The target is Protein LURP-one-related 14, from lamiids, or possibly one domain of it: MFVPEVRGFVPTVSIVGDDFCFPYLVDLAVKKKVGFSAKHIQVLDDNGSLLVQVDGGFWQFNKTRTMHHSLGFPIITLRTKGIWLQQQWTVHRGEGLDGSDLLYTVRKSHSFQLKTRLEVFLATNLTGEICDFRVVGSYISQSFKVYKGQTLMAEVKERFRLGGRLGNEKFEARIYPGVDYAFIVSTSHTK

The starting design is a two-helix minibinder of 63 residues: DFEEAFAKLERQLDRADRAAEEAEEDGESAERRRARRRRRRAFILSSATRSYQRYERWRRRKQ

Predicted complex (target, then binder):
Amino acid sequence: MFVPEVRGFVPTVSIVGDDFCFPYLVDLAVKKKVGFSAKHIQVLDDNGSLLVQVDGGFWQFNKTRTMHHSLGFPIITLRTKGIWLQQQWTVHRGEGLDGSDLLYTVRKSHSFQLKTRLEVFLATNLTGEICDFRVVGSYISQSFKVYKGQTLMAEVKERFRLGGRLGNEKFEARIYPGVDYAFIVSTSHTK
Amino acid sequence: DFEEAFAKLERQLDRADRAAEEAEEDGESAERRRARRRRRRAFILSSATRSYQRYERWRRRKQ
């Protein structure tokens, strides 16, 4: 008798908004393009329609990036903090940058393994002792998984292409039912 | 501004759906794929409305 692993969940796991939570499994394309002055990330559904995009801010003045809906209005703003090995960033509603708009913080774990591990702390997490979500990945496999406890929320995998190009990367994000894809993208592709 | 952007989104979704359908041969599996695309379109448009309403509420709180 086997107990199946739970993948996705009902009720939804809404972090940014339930409008980003498909009620079924979706595979999204994430295209990352690095230009001379800014980085651009586009998130498309499996039919090629743009859902959201992340635009870089002014590099020399601040380290913020804003996710916009395909209709043009801002959804969340990401603000990079930290130096070198303790890099982290905060995610805020709209174009907000202060504590009243804070949704969550993402920080790098102090793991010495070859695998990348990020921890996500919701603004409501008062103790900060146990992270609300974990991002676990392997540089070698170019694959990242996002967990809430034991539940797999999403799997993000870099698509291999012959003759891959510097500054142009493509990822496929498998988003399980009820999972907020704006949240997933914000944790997996900011760097 | 929103109404124009929403109409543009509708046209973009319609174009993507037509292109996908033109590449497919008819049959029962094609009918199921068309139904899936219609459901996706409905969700994306409804979600866009909800997303915009949330943004408007946030913007008003900042005034």

The site is mostly loops. The target offers nonpolar surface at C21 to Y24, L51, and L71, F73 and P74, with acidic patches at D18 and D19, at D45 and D46, and around D101. The binder's first helix lays F2, A5 and L9 against target L71, and its D17 hydrogen bonds to target N47. The second helix runs across the rest, from R39 on target Y24 to W58 and K62 at target D101.

All structures and changes in binding here are predictions, not measurements. Each mutant is built on and compared with the reference, the best design so far.

The first mutant is R37Q, in the second helix, where the arginine only grazes target N47. Predicted binding is essentially unchanged. The glutamine grazes N47 too, and a salt bridge appearing between binder R61 and target D101 brings no evident benefit. The charge at 37 seems dispensable, and the starting design remains the reference.

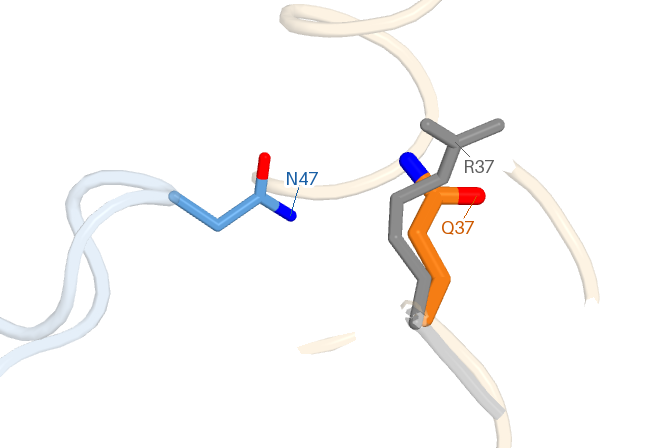
R37Q beside target N47, with the old side chain gray, the new one orange and target residues blue, as in all the close-ups. The close-ups each come from a single predicted structure, whose polar contacts are dashed; the text goes by what most predictions agree on, which may be fewer bonds.

F43V shrinks a ring in the middle of the second helix that rests on target C21, F22 and P23. This leaves predicted binding about where it was, and it is not kept. The valine touches F22, P23 and Y24, while binder R40 replaces R39 against Y24. A smaller hydrophobic side chain can apparently cover this patch adequately.

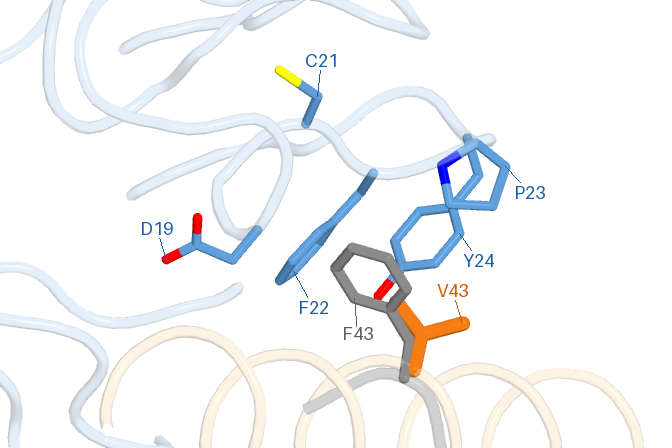
F43V with target D19 and C21 to Y24.

L13F and R37S come together, replacing a first-helix leucine that brushes target S49 and the arginine at the edge of target N47. Again there is no appreciable change in predicted binding, and neither is retained. The phenylalanine still only brushes S49, and the serine has no lasting contact. Binder F2 reaches target F73, but binder D17 loses its hydrogen bond, so small gains and losses may cancel.

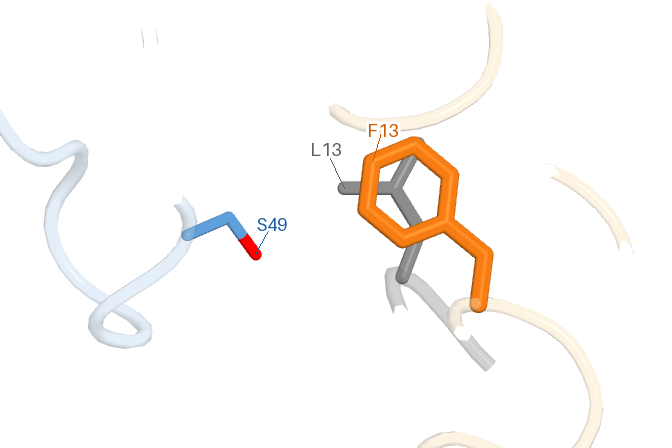
L13F next to target S49.

The next mutant pairs A16M, at an alanine just within reach of target N47 and S49, with F43L on the C21 to P23 patch. Predicted binding holds level, so the reference stands. The methionine settles against N47 and the leucine against P23 and Y24, while binder D17 lets go of N47 and binder I44 of L51. Contact seems to be redistributed more than added.

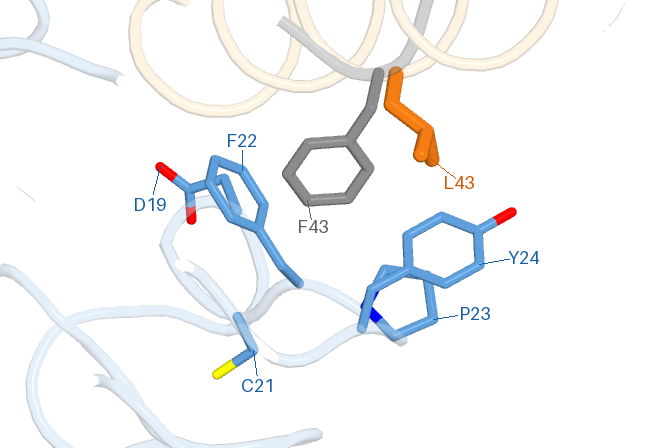
F43L with target D19 and C21 to Y24.

R36H changes a second-helix arginine that has no persistent contact with the target. Predicted binding is stronger, and this mutant becomes the reference. The histidine lies against target Y24. A compact ring probably suits the tyrosine better than a long, mobile side chain does, and with only one substitution the gain can be assigned to this position.

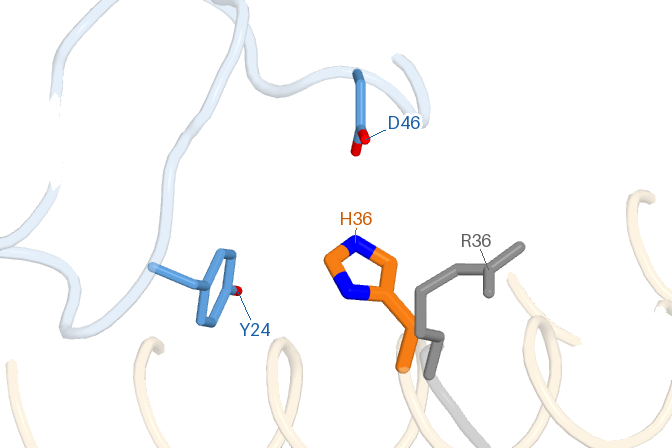
R36H near target Y24 and D46.

F6W enlarges a first-helix residue that skims target L71, and I44K puts a charge in place of the isoleucine resting on target L51. The pair weakens predicted binding and is dropped. The tryptophan does engage L71, and the lysine touches F22 and forms salt bridges with D45 and D46. However, the L51 contact goes, binder H36 leaves Y24, and binder R40 loses its bridge to D45. The lysine may compete with R40 while giving up hydrophobic burial, though the tryptophan could share the blame.

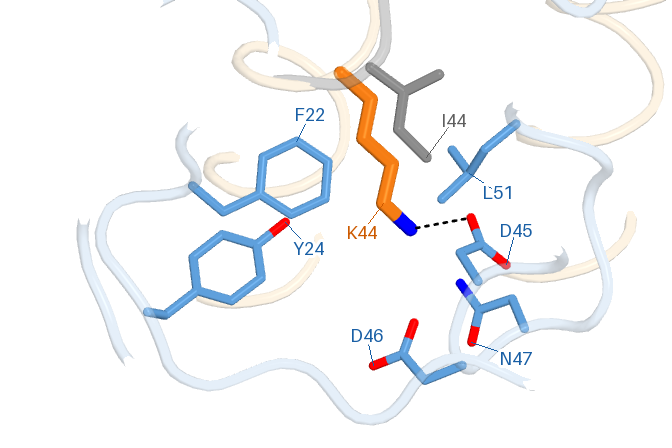
I44K among target F22, Y24, D45, D46, N47 and L51.

F6L is then combined with D17N, at the aspartate that hydrogen bonds to target N47; F6, as before, only skims L71. Here predicted binding strengthens, and both substitutions enter the reference. The contacts do not explain it: the leucine is still marginal, the asparagine keeps the hydrogen bond, and binder A5 and K62 lose contact with target L71 and D98, respectively. Removing a negative charge near target D45 and D46 could help, but the two effects cannot be separated.

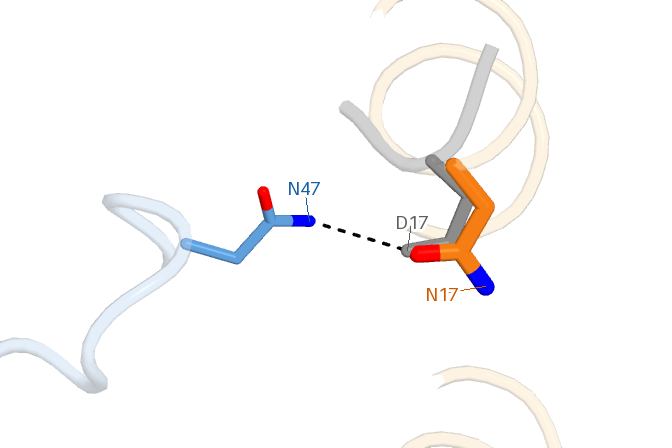
D17N beside target N47.

R39M and S47K both fall in the second helix. R39 leans on target Y24, while S47 sits against target D19 and hydrogen bonds to its backbone. Predicted binding is much weaker, and the mutant is discarded. The methionine still meets Y24, and the lysine touches D19 and F22 and bonds to the backbone of D18 and C21, but the binder now sits differently. A likely reading is that lysine is too long for a spot so close to the loop, although it is not tested alone.

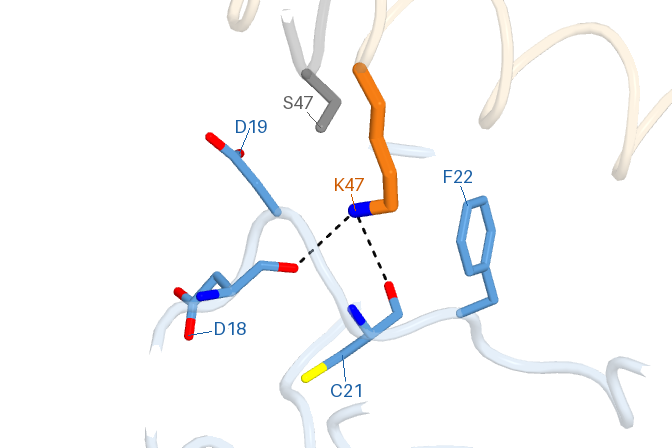
S47K with target D18, D19, C21 and F22.

Q12N shortens a first-helix side chain that makes no regular contact with the target. The result is far weaker predicted binding, so Q12 stays. The asparagine makes no contact either, yet binder F2 and L9 come off target L71 and binder N17 loses target N47. Asparagine is a poorer helix former than glutamine, so the substitution may unsettle the helix carrying all three.

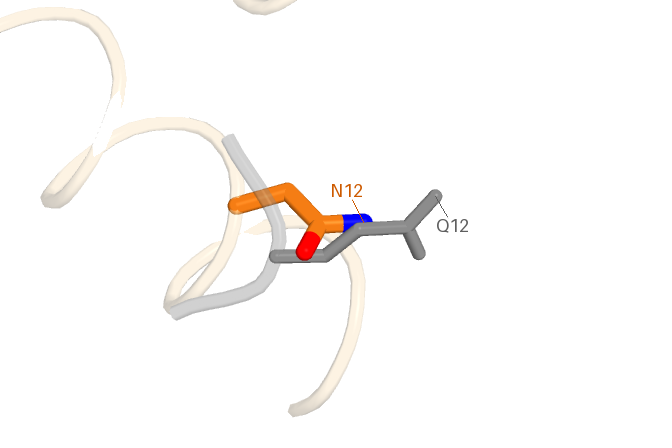
Q12N, with the old binder laid onto the new pose and no target residue close enough to draw.

L6F restores the original phenylalanine at the margin of target L71, alongside R54Q. Binder R54 forms salt bridges with target D18 and D19, despite the like charge of target R93 nearby. This mutant is predicted to bind more weakly and is set aside. The phenylalanine remains peripheral, the glutamine hardly reaches D19, and binder R50 also loses its bridge to D18. Lost charge pairing probably outweighs new contacts at binder A5, A16 and I44, but the reversal at 6 may contribute.

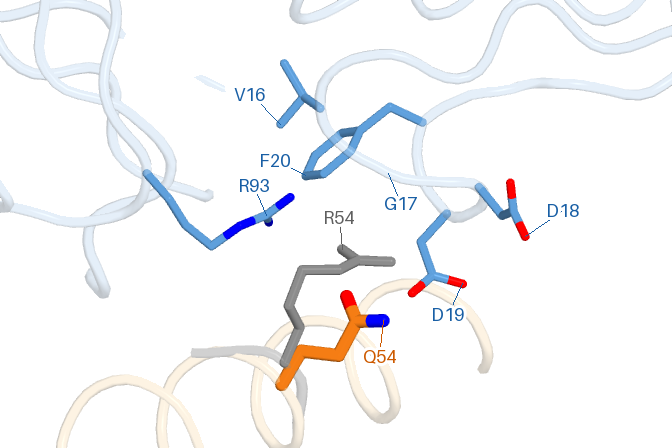
R54Q with target V16 to F20 and R93.

F2M replaces the ring near the binder's N terminus that rests on target L71. Predicted binding weakens, and the phenylalanine is retained. The methionine lies against target F73 instead of L71. Both side chains are hydrophobic, so the broad, rigid ring presumably fits this surface better than a flexible chain.

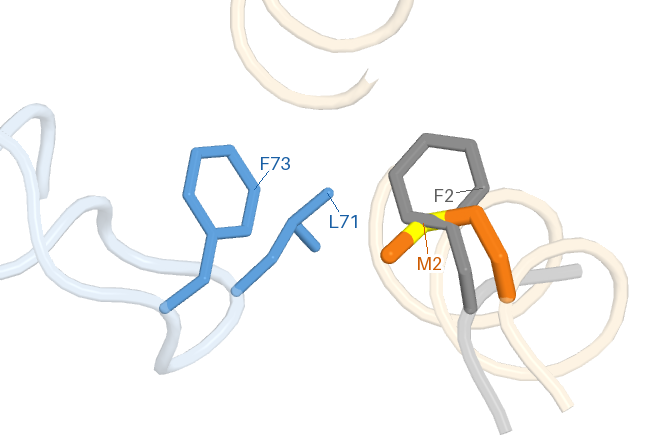
F2M between target L71 and F73.

S47D alters the serine held against target D19, and K62A removes a lysine that hydrogen bonds to target S100 and pairs with D101. Together they make predicted binding much weaker, and neither is kept. The binder can no longer be placed reliably, so there are no new contacts to read. An aspartate facing D18 and D19 should be repelled, and alanine cannot make the lysine's salt bridge; either or both could be responsible.

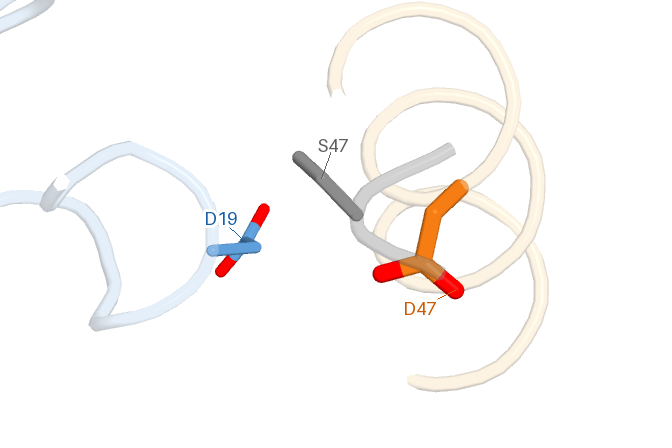
S47D beside target D19, with the mutant laid onto the reference's pose.

A48P falls midway along the second helix, at an alanine lightly touching target H69, L71 and F73. Predicted binding drops sharply, and the alanine stays. No dependable arrangement of the complex emerges. Proline lacks the backbone NH needed for helical hydrogen bonding, and probably distorts the helix that supplies most of the interface.

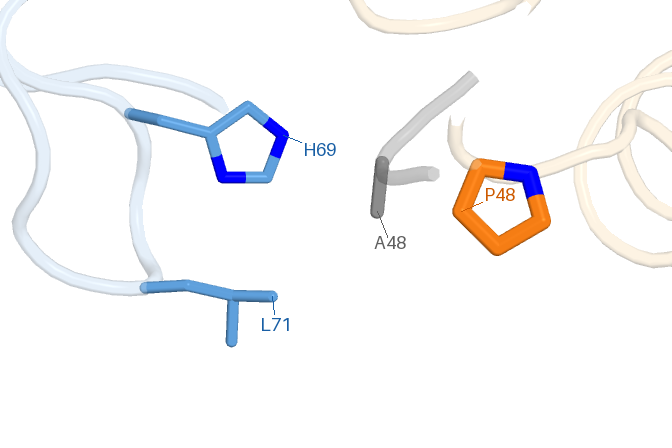
A48P near target H69 and L71, with the mutant laid onto the reference's pose.

F43I and Y55I replace two aromatic residues, the first on target C21 to P23 and the second on target F73 and P74. The mutant is far weaker in predicted binding and is not carried forward. Its position on the target is too uncertain to assign contacts. Since valine and leucine were tolerated at 43, suspicion falls on the loss of the tyrosine ring, or on losing both rings at once.

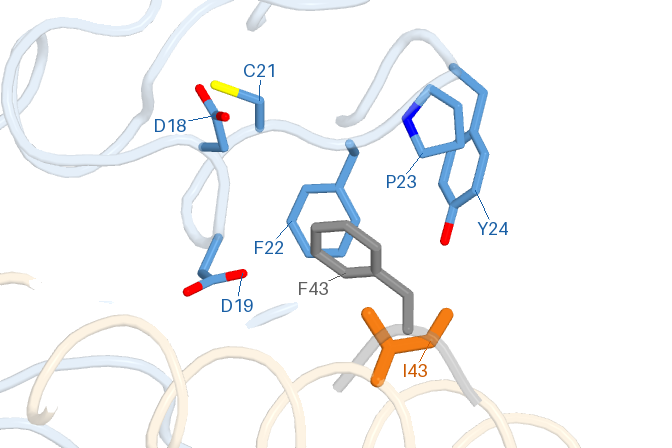
F43I with target D18, D19 and C21 to Y24.

A16L enlarges the alanine at the fringe of target N47, while R40T removes an arginine that touches N47 and forms salt bridges with target D45 and D46. Predicted binding comes out stronger, making this the new reference. The leucine rests on target S49 and the threonine hydrogen bonds to Y24. Binder H36 now hydrogen bonds to D46, R37 closes on N47 and K62 regains D98, although S47 loses its backbone bond to D19. A shorter residue at 40 may let its neighbors fit more closely. Methionine at 16 brought no gain in an earlier pair, so bulk there is no guarantee, and neither substitution can claim the credit alone.

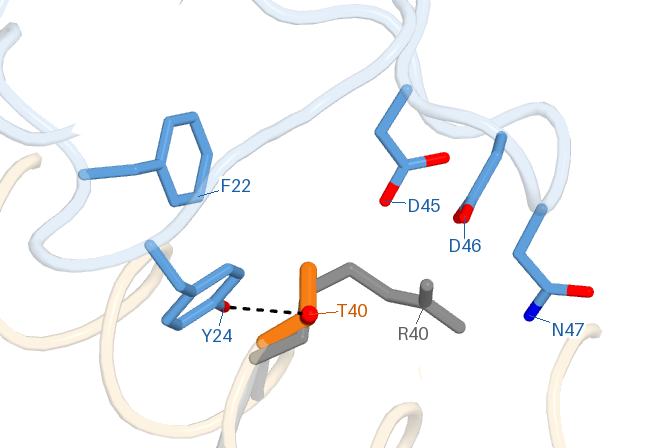
R40T among target F22, Y24, D45, D46 and N47.

E21D changes a first-helix residue with no stable target contact, and K62R swaps the lysine that engages target D98, S100 and D101. Little changes in predicted binding, and the reference is kept. The aspartate stays clear of the target, while the arginine retains only the bridge to D101. Positive charge near D101 may be enough here.

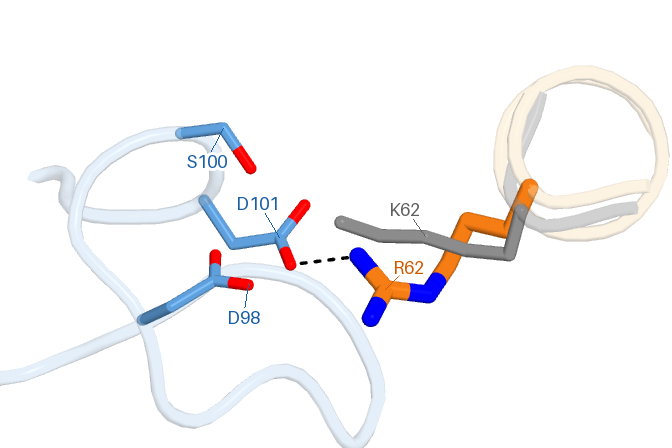
K62R with target D98, S100 and D101.

R39N shortens and neutralizes the arginine leaning on target Y24. Predicted binding stays much the same, and the substitution is not adopted. The asparagine also lies against Y24, suggesting that this contact needs neither length nor charge. That makes S47K the likelier culprit in the earlier pair with R39M.

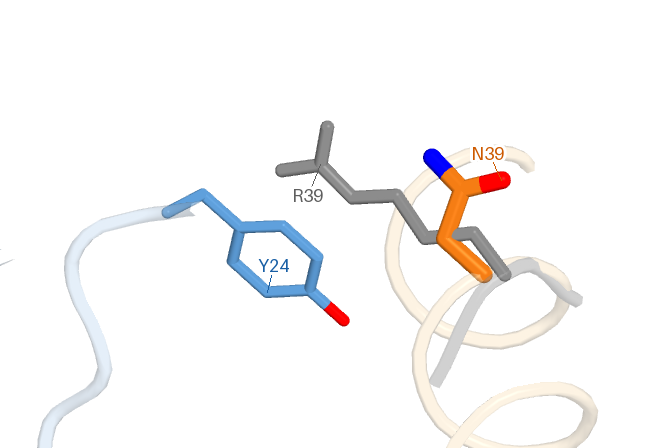
R39N against target Y24.

The best design carries F6L, A16L, D17N, R36H and R40T. Its interface is modelled with confidence, and its predicted binding is much stronger than that of the starting design.

Its sequence is: DFEEALAKLERQLDRLNRAAEEAEEDGESAERRRAHRRRTRAFILSSATRSYQRYERWRRRKQ

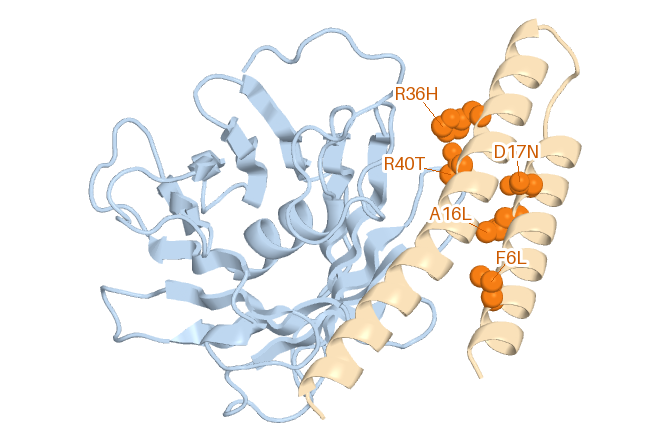
The final complex, with the target pale blue, the binder pale orange and the side chains that differ from the start as orange spheres.

For this target, the predictions favor two intact helices with hydrophobic side chains over the nonpolar loops. On the binder, that means phenylalanine at 2 against target L71 and a hydrophobic residue, not necessarily aromatic, at 43. It probably also means isoleucine at 44 against target L51 and an aromatic ring at 55 against target F73 and P74. Histidine at 36, beside target Y24, is the one gain traced to a single substitution. Leucine at 6 with asparagine at 17, and leucine at 16 with threonine at 40, are supported only as pairs.

Positive charge appears useful at binder 54, facing target D18 and D19, and perhaps at 62, facing target D101, but it is dispensable at 37, 39 and 40. Binder L9, R50, S51, Y52 and W58 also contribute to the modelled interface, though none is varied. The predictions argue against proline at 48, asparagine at 12 and, with less certainty, a charged replacement for the small serine at 47. They also caution against trading hydrophobic contact for salt bridges simply because the site is acidic.